Editing a minibinder against the DNA repair protein Rad52

The target is Rad52 from the Bacteroidota/Chlorobiota group, possibly a single domain of it.

Target sequence: MKATDLHKLQAFFDPEDLEWKPITTSKRTGKSLIAAYVTNRAIQDRLDEVCGPADWRNEFMAGPAGGVLCGIAIYVERADGSAEWVTKWDGAENTDVEAIKGGLSGSMKRAASQWGIGRYLYRMPPQWVAVDERGRFRQPPQLPPAFRPAPSRPAASASARNGHGAEAPYLTASRTASR

Starting binder sequence: MRYVKFRLPTLDEDEPVTIYLVVDDDTNRVVGGVVVLDRTGDIYPVEDFDFPDVARAYEPEEITEEEYEAVLRR

Folding the sequences together gives this model.
Amino acid sequence: MKATDLHKLQAFFDPEDLEWKPITTSKRTGKSLIAAYVTNRAIQDRLDEVCGPADWRNEFMAGPAGGVLCGIAIYVERADGSAEWVTKWDGAENTDVEAIKGGLSGSMKRAASQWGIGRYLYRMPPQWVAVDERGRFRQPPQLPPAFRPAPSRPAASASARNGHGAEAPYLTASRTASR
Amino acid sequence: MRYVKFRLPTLDEDEPVTIYLVVDDDTNRVVGGVVVLDRTGDIYPVEDFDFPDVARAYEPEEITEEEYEAVLRR
Repeated sequence: MKATDLHKLQAFFDPEDLEWKPITTSKRTGKSLIAAYVTNRAIQDRLDEVCGPADWRNEFMAGPAGGVLCGIAIYVERADGSAEWVTKWDGAENTDVEAIKGGLSGSMKRAASQWGIGRYLYRMPPQWVAVDERGRFRQPPQLPPAFRPAPSRPAASASARNGHGAEAPYLTASRTASR
Repeated sequence: MRYVKFRLPTLDEDEPVTIYLVVDDDTNRVVGGVVVLDRTGDIYPVEDFDFPDVARAYEPEEITEEEYEAVLRR
């Protein structure tokens, strides 16, 4: 795929492509504070749609401190006519119950975020939602309007272009990132 | 161990929270933490939270172990 099209990986997801997980649950109020994550199926479908099924792949390996590393490789054509596989890596720990399966799932989700897939969800505020006594949602969670997939023709108000919202959302390699 | 905190506006801004996490330096994993409701001071355990996501989304402030333990004494 062309490097200039990689931004399509960052498109919003429909609610059905998201998994909702509690950050915490208050039994006193009967509510959970929940955040959204993309599913591995939605990641794979996005890569197929944007890149083509033959122009991406993943691989897994054991992490240096345990857990799982996932690499997502995409075949990228640059403006100078060169083309190469570009791989972005991330990892996850294994879980106690299904250690290998948990590590494979989590590492792929993180590697996808290195490509921008679902990264916008980190900026979406979590929400308190009502739960029953078993912790199940009483109503399906809904996306805030600002995080819903855009219509085929976005609103064309000139005032809507005020943000050079190219927020350079740069996570500085902080002094605490050293290990 | 590292100890960090950050404040989240929730979708309903009447219920903001402060989240305190314990992060393992070697694995960069969350190994503990609490959620504090800013309005009431109520404390709940953190459930499923990933520190690399925190670092990408929120600019957590490092705190001392003593500051973290002080939150727990409530």

All structures and effects on binding described here come from computational prediction, not laboratory measurement.

1. Does the binder mutant Leu11Met/Tyr44His gain or lose affinity relative to the parent sequence, the best design so far? Prediction: neither. In a binder loop, Met11 keeps leucine's backbone hydrogen bond to target Pro126 and its packing against Gln127 and Pro144, and also touches Pro125. On the binder's fourth strand, His44 still meets target Ser26 but gives up tyrosine's hydrogen bond to it and its contact with Thr24. Binder Arg56 also loses hydrogen bonds to target Ser113 and Tyr122. These changes may be minor or may offset one another, and the starting design remains the parent.

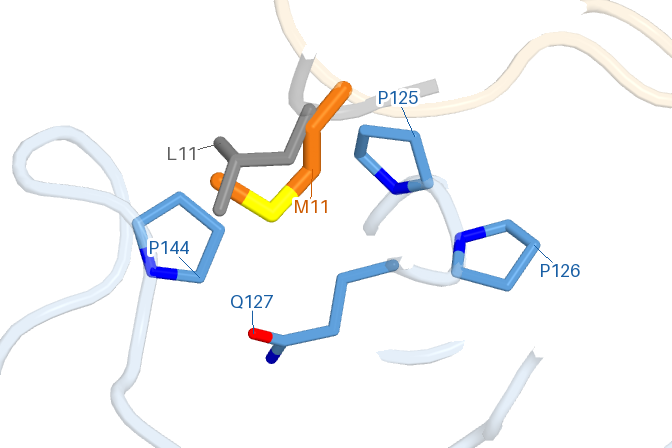
Leu11Met beside target Pro125, Pro126, Gln127 and Pro144, with the old side chain gray, the new one orange and target residues blue. Each close-up shows one of several predicted models, with close polar atoms joined by dashes; the description keeps to bonds found in a majority of the models.

2. Is Leu11Val/Ala55Gly an improvement in binding? Prediction: no, it is neither better nor worse. Val11 makes the same contacts as methionine, suggesting that this proline-rich patch accepts several nonpolar shapes. Position 55, in the binder's first helix, has no consistent target contact before or after. The binder shifts, bringing its Pro52 against target Tyr37 and drawing its Ala57 away from target Tyr122. Neither edit is kept.

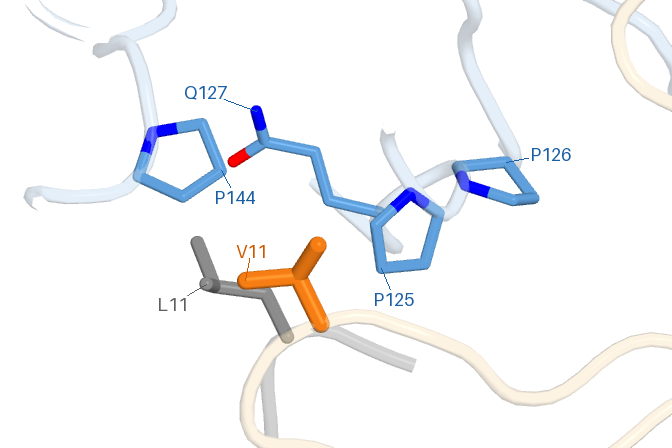
Leu11Val with target Pro125, Pro126, Gln127 and Pro144.

3. Is binding increased, decreased or unchanged by Glu47Leu/Phe49Met? Prediction: increased. Both edits lie in the loop after the binder's fourth strand. Leu47 sheds glutamate's hydrogen bonds to target Thr25 but retains the packing along Pro22, Ile23 and Thr24 and the backbone hydrogen bond to Ile23. Met49 rests on target Ile23, as phenylalanine does. Elsewhere, binder Glu15 gains a backbone hydrogen bond to target Trp128, while binder Arg56 loses its bonds to target Ser113 and Tyr122. Removing a charge from a largely nonpolar surface plausibly helps, though neither edit is tested alone. This mutant becomes the parent sequence.

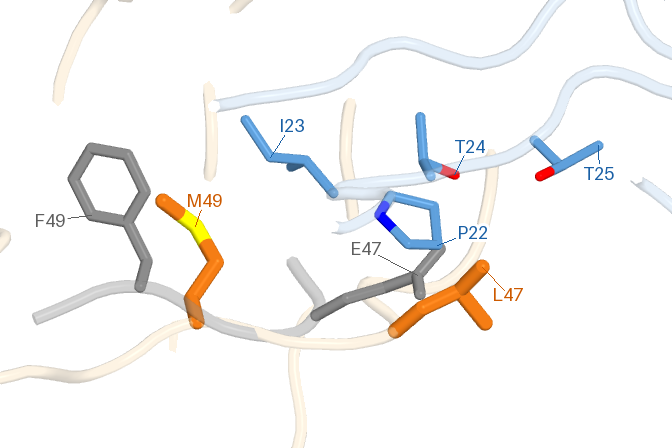
Glu47Leu and Phe49Met with target Pro22, Ile23, Thr24 and Thr25.

4. How does Glu15Met/Val46Gln compare with the parent sequence? Prediction: it probably underperforms by a wide margin. In the parent, the backbone of loop residue Glu15 bonds to target Trp128, and loop residue Val46 only grazes target Ile23. The mutant cannot be placed reliably on the target, so its contacts offer no explanation. Val46 might support the binder's own fold, but either edit could be responsible. The parent stays.

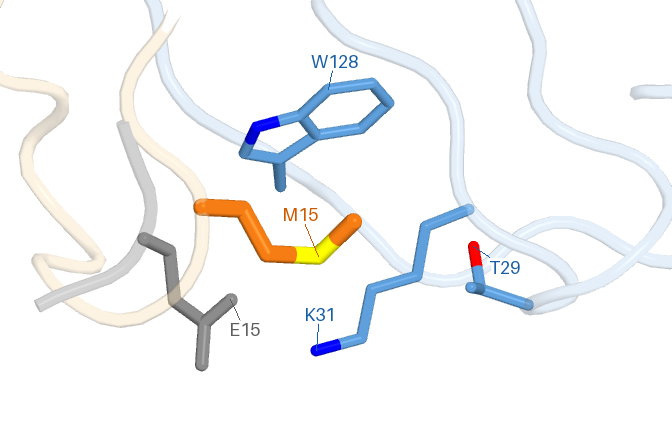
Glu15Met with target Thr29, Lys31 and Trp128.

5. Is binding stronger or weaker with Leu11Ile/Leu47Met? Prediction: weaker. Ile11 retains leucine's contacts and adds packing on target Pro126, while Met47 preserves those along target Pro22 to Thr24. Binder Thr10 also reaches target Pro126, but hydrogen bonds from binder Glu15 to target Trp128 and from binder Asp53 to target Tyr122 disappear. The edited residues' contacts do not explain the decline, and both leucines remain.

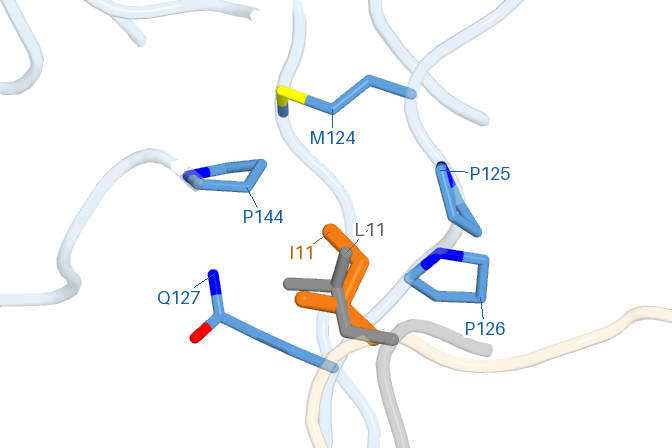
Leu11Ile with target Met124, Pro125, Pro126, Gln127 and Pro144.

6. Does Leu47His/Arg56Lys gain or lose affinity? Prediction: it loses affinity. His47 keeps leucine's contacts but puts a more polar group against target Pro22 and Ile23. In the binder's first helix, Arg56 forms a salt bridge with target Asp90 and lies against target Arg110 despite their like charges. Lys56 keeps the bridge and bonds to target Ser113, but leaves Arg110. Arginine's flat guanidinium group can stack in ways lysine's amine cannot, which may matter here, although His47 could also contribute. Both edits are dropped.

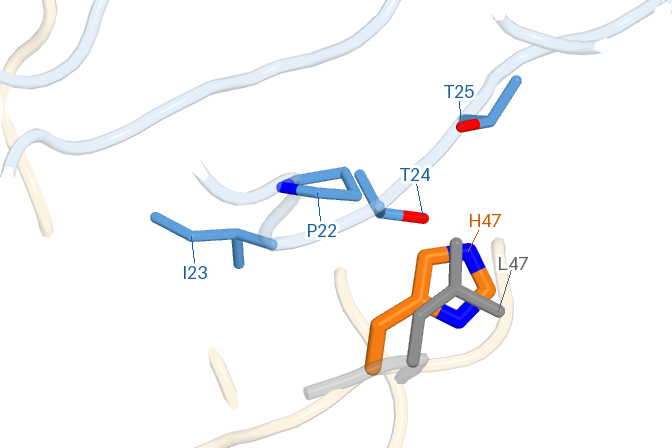
Leu47His with target Pro22, Ile23, Thr24 and Thr25.

7. Does Tyr44His/Arg56Asp improve binding? Prediction: no, it is a large regression. His44 packs against target Thr24 and Ser26 without tyrosine's hydrogen bond. Asp56 has no lasting target contact, so the salt bridge to Asp90 is gone, and binder Pro52 also parts from target Arg110. Since His44 is tolerated in mutant 1, the likelier cause is swapping a positive charge for a short, negative side chain near an acidic partner. The parent is unchanged.

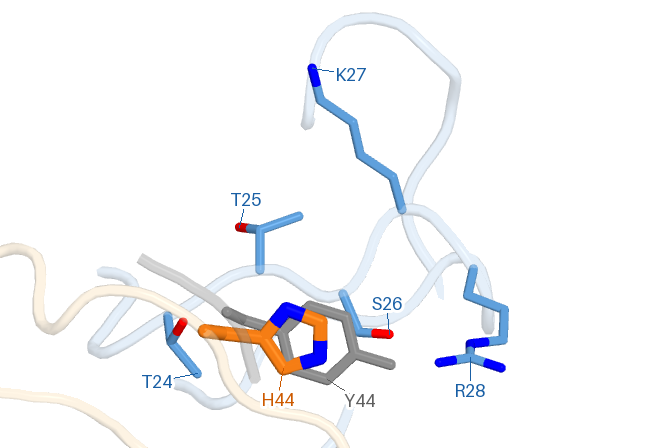
Tyr44His with target Thr24, Thr25, Ser26, Lys27 and Arg28.

8. Is binding increased, decreased or unchanged by Leu11Ala/Asn28Ser? Prediction: sharply decreased. Ala11 holds the backbone bond to target Pro126 and still touches Gln127, but no longer reaches Pro125 or Pro144. Binder loop position 28 merely brushes target Glu93 as either asparagine or serine. The lost nonpolar packing at position 11 is therefore the more plausible cause, and the mutant is set aside.

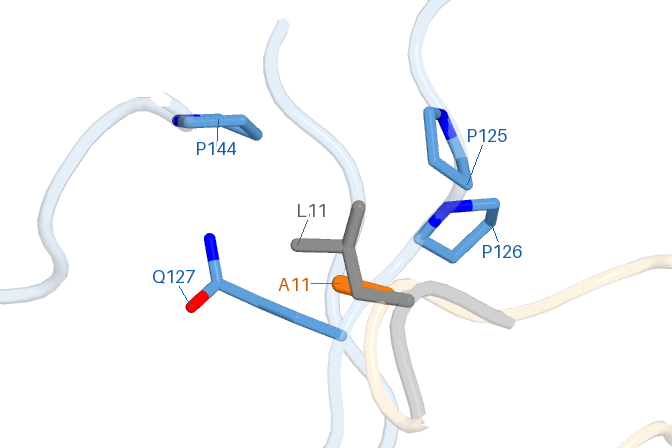
Leu11Ala with target Pro125, Pro126, Gln127 and Pro144.

9. How does Asp53Asn/Arg56Leu fare against the parent sequence? Prediction: it probably underperforms. Both edits remove a charge from the binder's first helix. Asn53 preserves aspartate's hydrogen bond and packing with target Tyr122, but the salt bridge to target Arg110 becomes a plain hydrogen bond. Leu56 abandons target Asp90 and Arg110 and only skims Tyr122. The helix seems to benefit from matching the target's charges, though the two losses cannot be separated. Neither edit is kept.

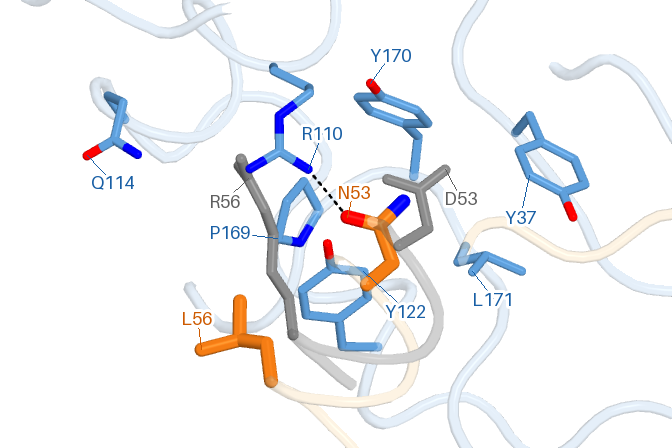
Asp53Asn and Arg56Leu with target residues including Tyr37, Arg110, Gln114 and Tyr122.

10. Is binding stronger or weaker with Leu11Ala/Val46Ala? Prediction: much weaker. Ala11 again falls short of target Pro125 and Pro144, while Ala46, like valine, scarcely meets target Ile23. The binder shifts, losing the contact of its Leu37 with target Trp128 and the salt bridge from its Asp50 to target Arg110. Two steep declines sharing Leu11Ala suggest that position 11 needs more than a methyl group, although Val46Ala may add to this one. The parent stands.

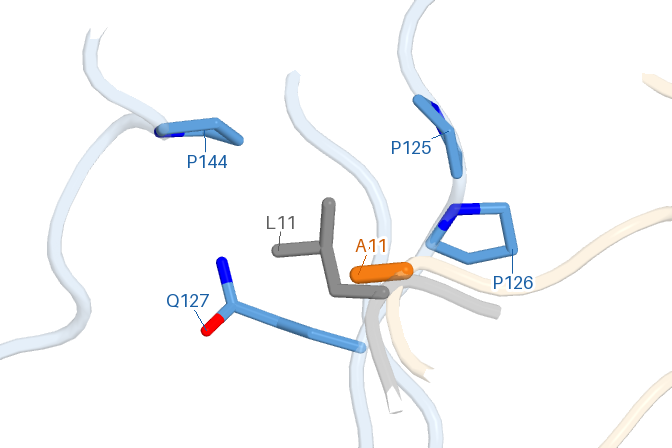
Leu11Ala with the target's Pro125, Pro126, Gln127 and Pro144.

11. Does Pro52Ala/Asp53Glu gain or lose affinity? Prediction: it loses affinity. In the binder's first helix, Ala52 keeps little of proline's packing against target Arg110. Glu53 has aspartate's charge, yet loses both the Arg110 salt bridge and the contacts with target Tyr122, settling against target Tyr37 instead. The extra methylene may misplace the carboxylate, or losing proline may alter how the helix sits. Both edits are discarded.

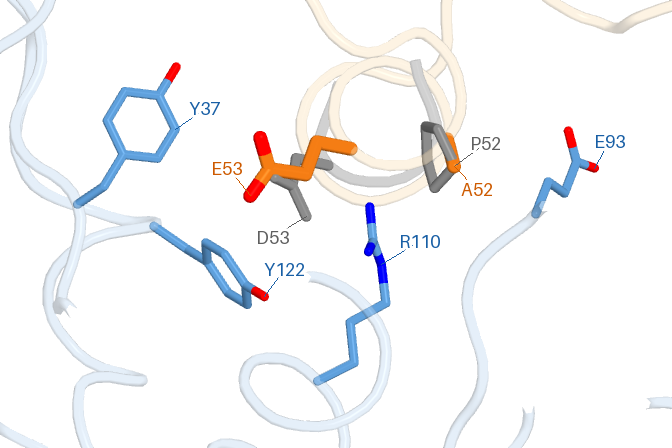
Pro52Ala and Asp53Glu with target Tyr37, Glu93, Arg110 and Tyr122.

12. Is Glu15His/Ala57Ile an improvement in binding? Prediction: no, it is about level with the parent sequence. His15 retains the hydrogen bond to target Trp128, which uses the binder's backbone and so need not depend on glutamate. In the first helix, Ile57 packs on target Tyr122 as alanine does, while binder Asp53 loses its hydrogen bond and packing with that ring. The larger side chain may simply trade one contact for another. The parent is retained.

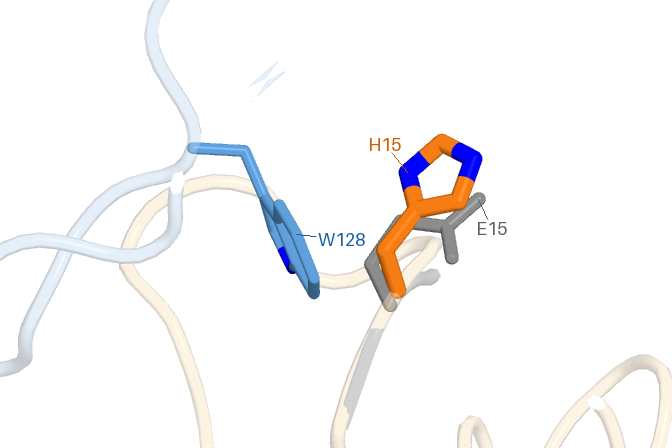
Glu15His with target Trp128.

13. Is binding increased, decreased or unchanged by Leu47Ile/Ala57Val? Prediction: essentially unchanged. Ile47 reproduces leucine's packing along target Pro22 to Thr24 and its backbone bond to Ile23, consistent with a site suited to branched, nonpolar side chains. Val57 meets target Tyr122, and binder Asp53 again lets go of that residue, so its hydrogen bond there appears dispensable. Neither edit is carried forward.

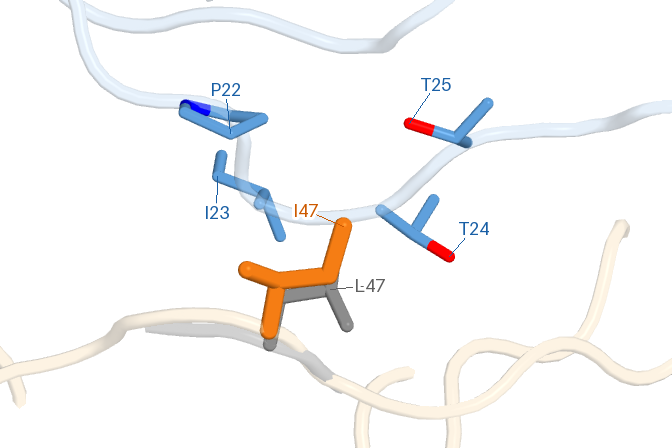
Leu47Ile with target Pro22, Ile23, Thr24 and Thr25.

14. How does Glu15Tyr/Leu37Gln compare with the parent sequence? Prediction: it probably underperforms badly. Both positions meet target Trp128 in the parent, Glu15 through its backbone and Leu37 by packing from the binder's third strand. No dependable bound arrangement emerges for the mutant. Polar glutamine could be a poor substitute for leucine against the indole ring, or tyrosine could crowd the site, but both ideas are conjecture. The parent stays.

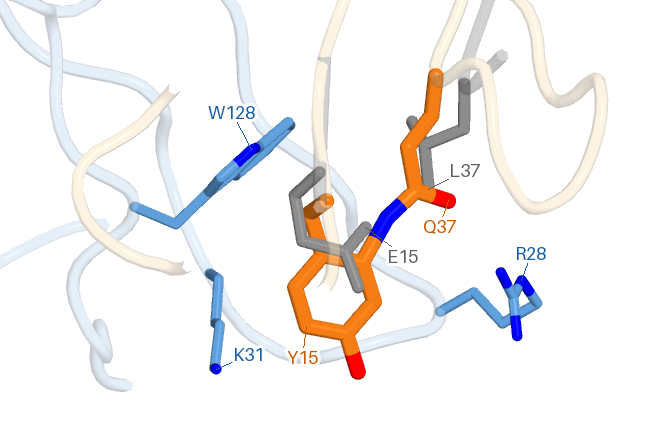
Glu15Tyr and Leu37Gln with target Arg28, Lys31 and Trp128.

15. Is binding stronger or weaker with Tyr44His/Asp48Met? Prediction: far weaker. His44 now hardly touches target Thr24 and Ser26. Loop residue Asp48 has only light contact with target Lys21, Pro22 and Ile23 in the parent, whereas Met48 packs on Pro22. Binder Asp12 gains a hydrogen bond to the backbone of target Trp128, but binder Arg56 loses its bridge to target Asp90, and binder Asp53 its bond to target Tyr122. Removing the acid near Lys21, its salt-bridge partner in the starting design, may unsettle the interface, though His44 could share the blame. The mutant is dropped.

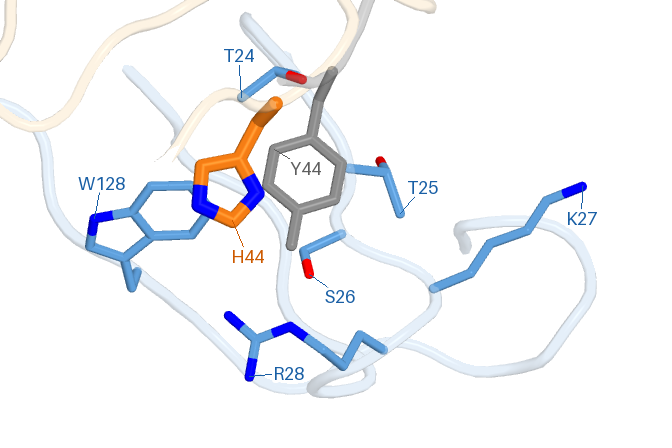
Tyr44His with target Thr24, Thr25, Ser26, Lys27, Arg28 and Trp128.

16. Does Leu8Phe/Arg56Lys gain or lose affinity? Prediction: it loses affinity. On the binder's first strand, Phe8 packs against target Pro126 just as leucine does. Lys56 again keeps the bridge to target Asp90 without the Arg110 contact, and binder Leu47 slips off target Pro22. A second decline with lysine suggests that positive charge alone does not replace arginine, although Phe8 is not tested separately. Neither edit is kept.

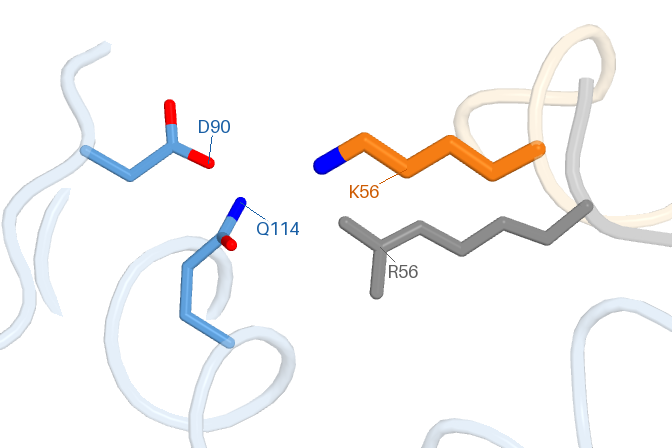
Arg56Lys with target Asp90 and Gln114, the old binder overlaid on the new pose.

17. Does Leu8Met/Tyr44Leu improve binding? Prediction: yes, it is an improvement. Met8 keeps the contact with target Pro126 and also reaches Ile23, linking two nonpolar patches. Leu44 packs against target Thr24 and Ser26 without tyrosine's hydrogen bond, so that bond appears unnecessary. Methionine's flexible reach and leucine's compact, nonpolar shape may each contribute, but the credit cannot be divided. Both edits are kept.

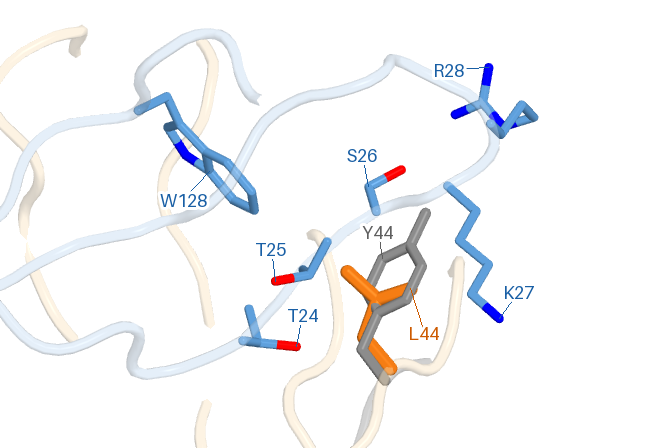
Tyr44Leu with target Thr24, Thr25, Ser26, Lys27, Arg28 and Trp128.

The best design overall is mutant 17, which carries Leu8Met, Tyr44Leu, Glu47Leu and Phe49Met. It is predicted to bind far better than the starting design, with a confidently modelled interface.

Final binder sequence: MRYVKFRMPTLDEDEPVTIYLVVDDDTNRVVGGVVVLDRTGDILPVLDMDFPDVARAYEPEEITEEEYEAVLRR

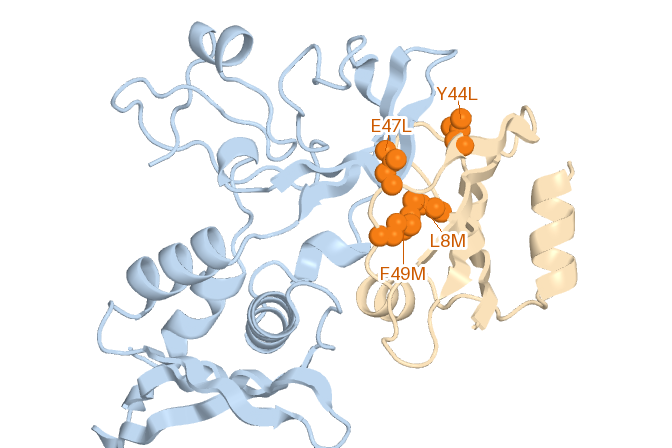
The final complex, with the target pale blue, the binder pale orange and side chains that differ from the start shown as orange spheres.

For this target, the predictions favor nonpolar packing backed by well-placed charges, though all the evidence comes from paired edits. Along the target strand from Pro22 to Ser26, they favor leucine at binder position 44, leucine or isoleucine at 47 and methionine at 49, with binder Pro45 and Leu47 supplying backbone hydrogen bonds. Binder Met8 spans target Ile23 and Pro126. Binder position 11 appears to need enough nonpolar bulk to reach target Pro125 and Pro144, with leucine a dependable choice, and binder Leu37 covers target Trp128.

Among the charges, the predictions favor arginine at binder position 56, against target Asp90 and Arg110, and aspartate at 53, held against Arg110 alongside binder Pro52. The final model also pairs binder Asp50, Asp48, Asp42 and Arg29 with target Arg110, Lys21, Arg28 and Asp96, respectively, although of these only Asp48 is ever edited.

The clearest things to avoid are alanine at binder position 11 and replacements for Arg56, especially an acidic one. Changes to binder Leu37, Val46, Asp48, Pro52 and Asp53 also accompany weaker predicted binding, with less certain blame, while larger nonpolar residues at 57 bring no evident gain.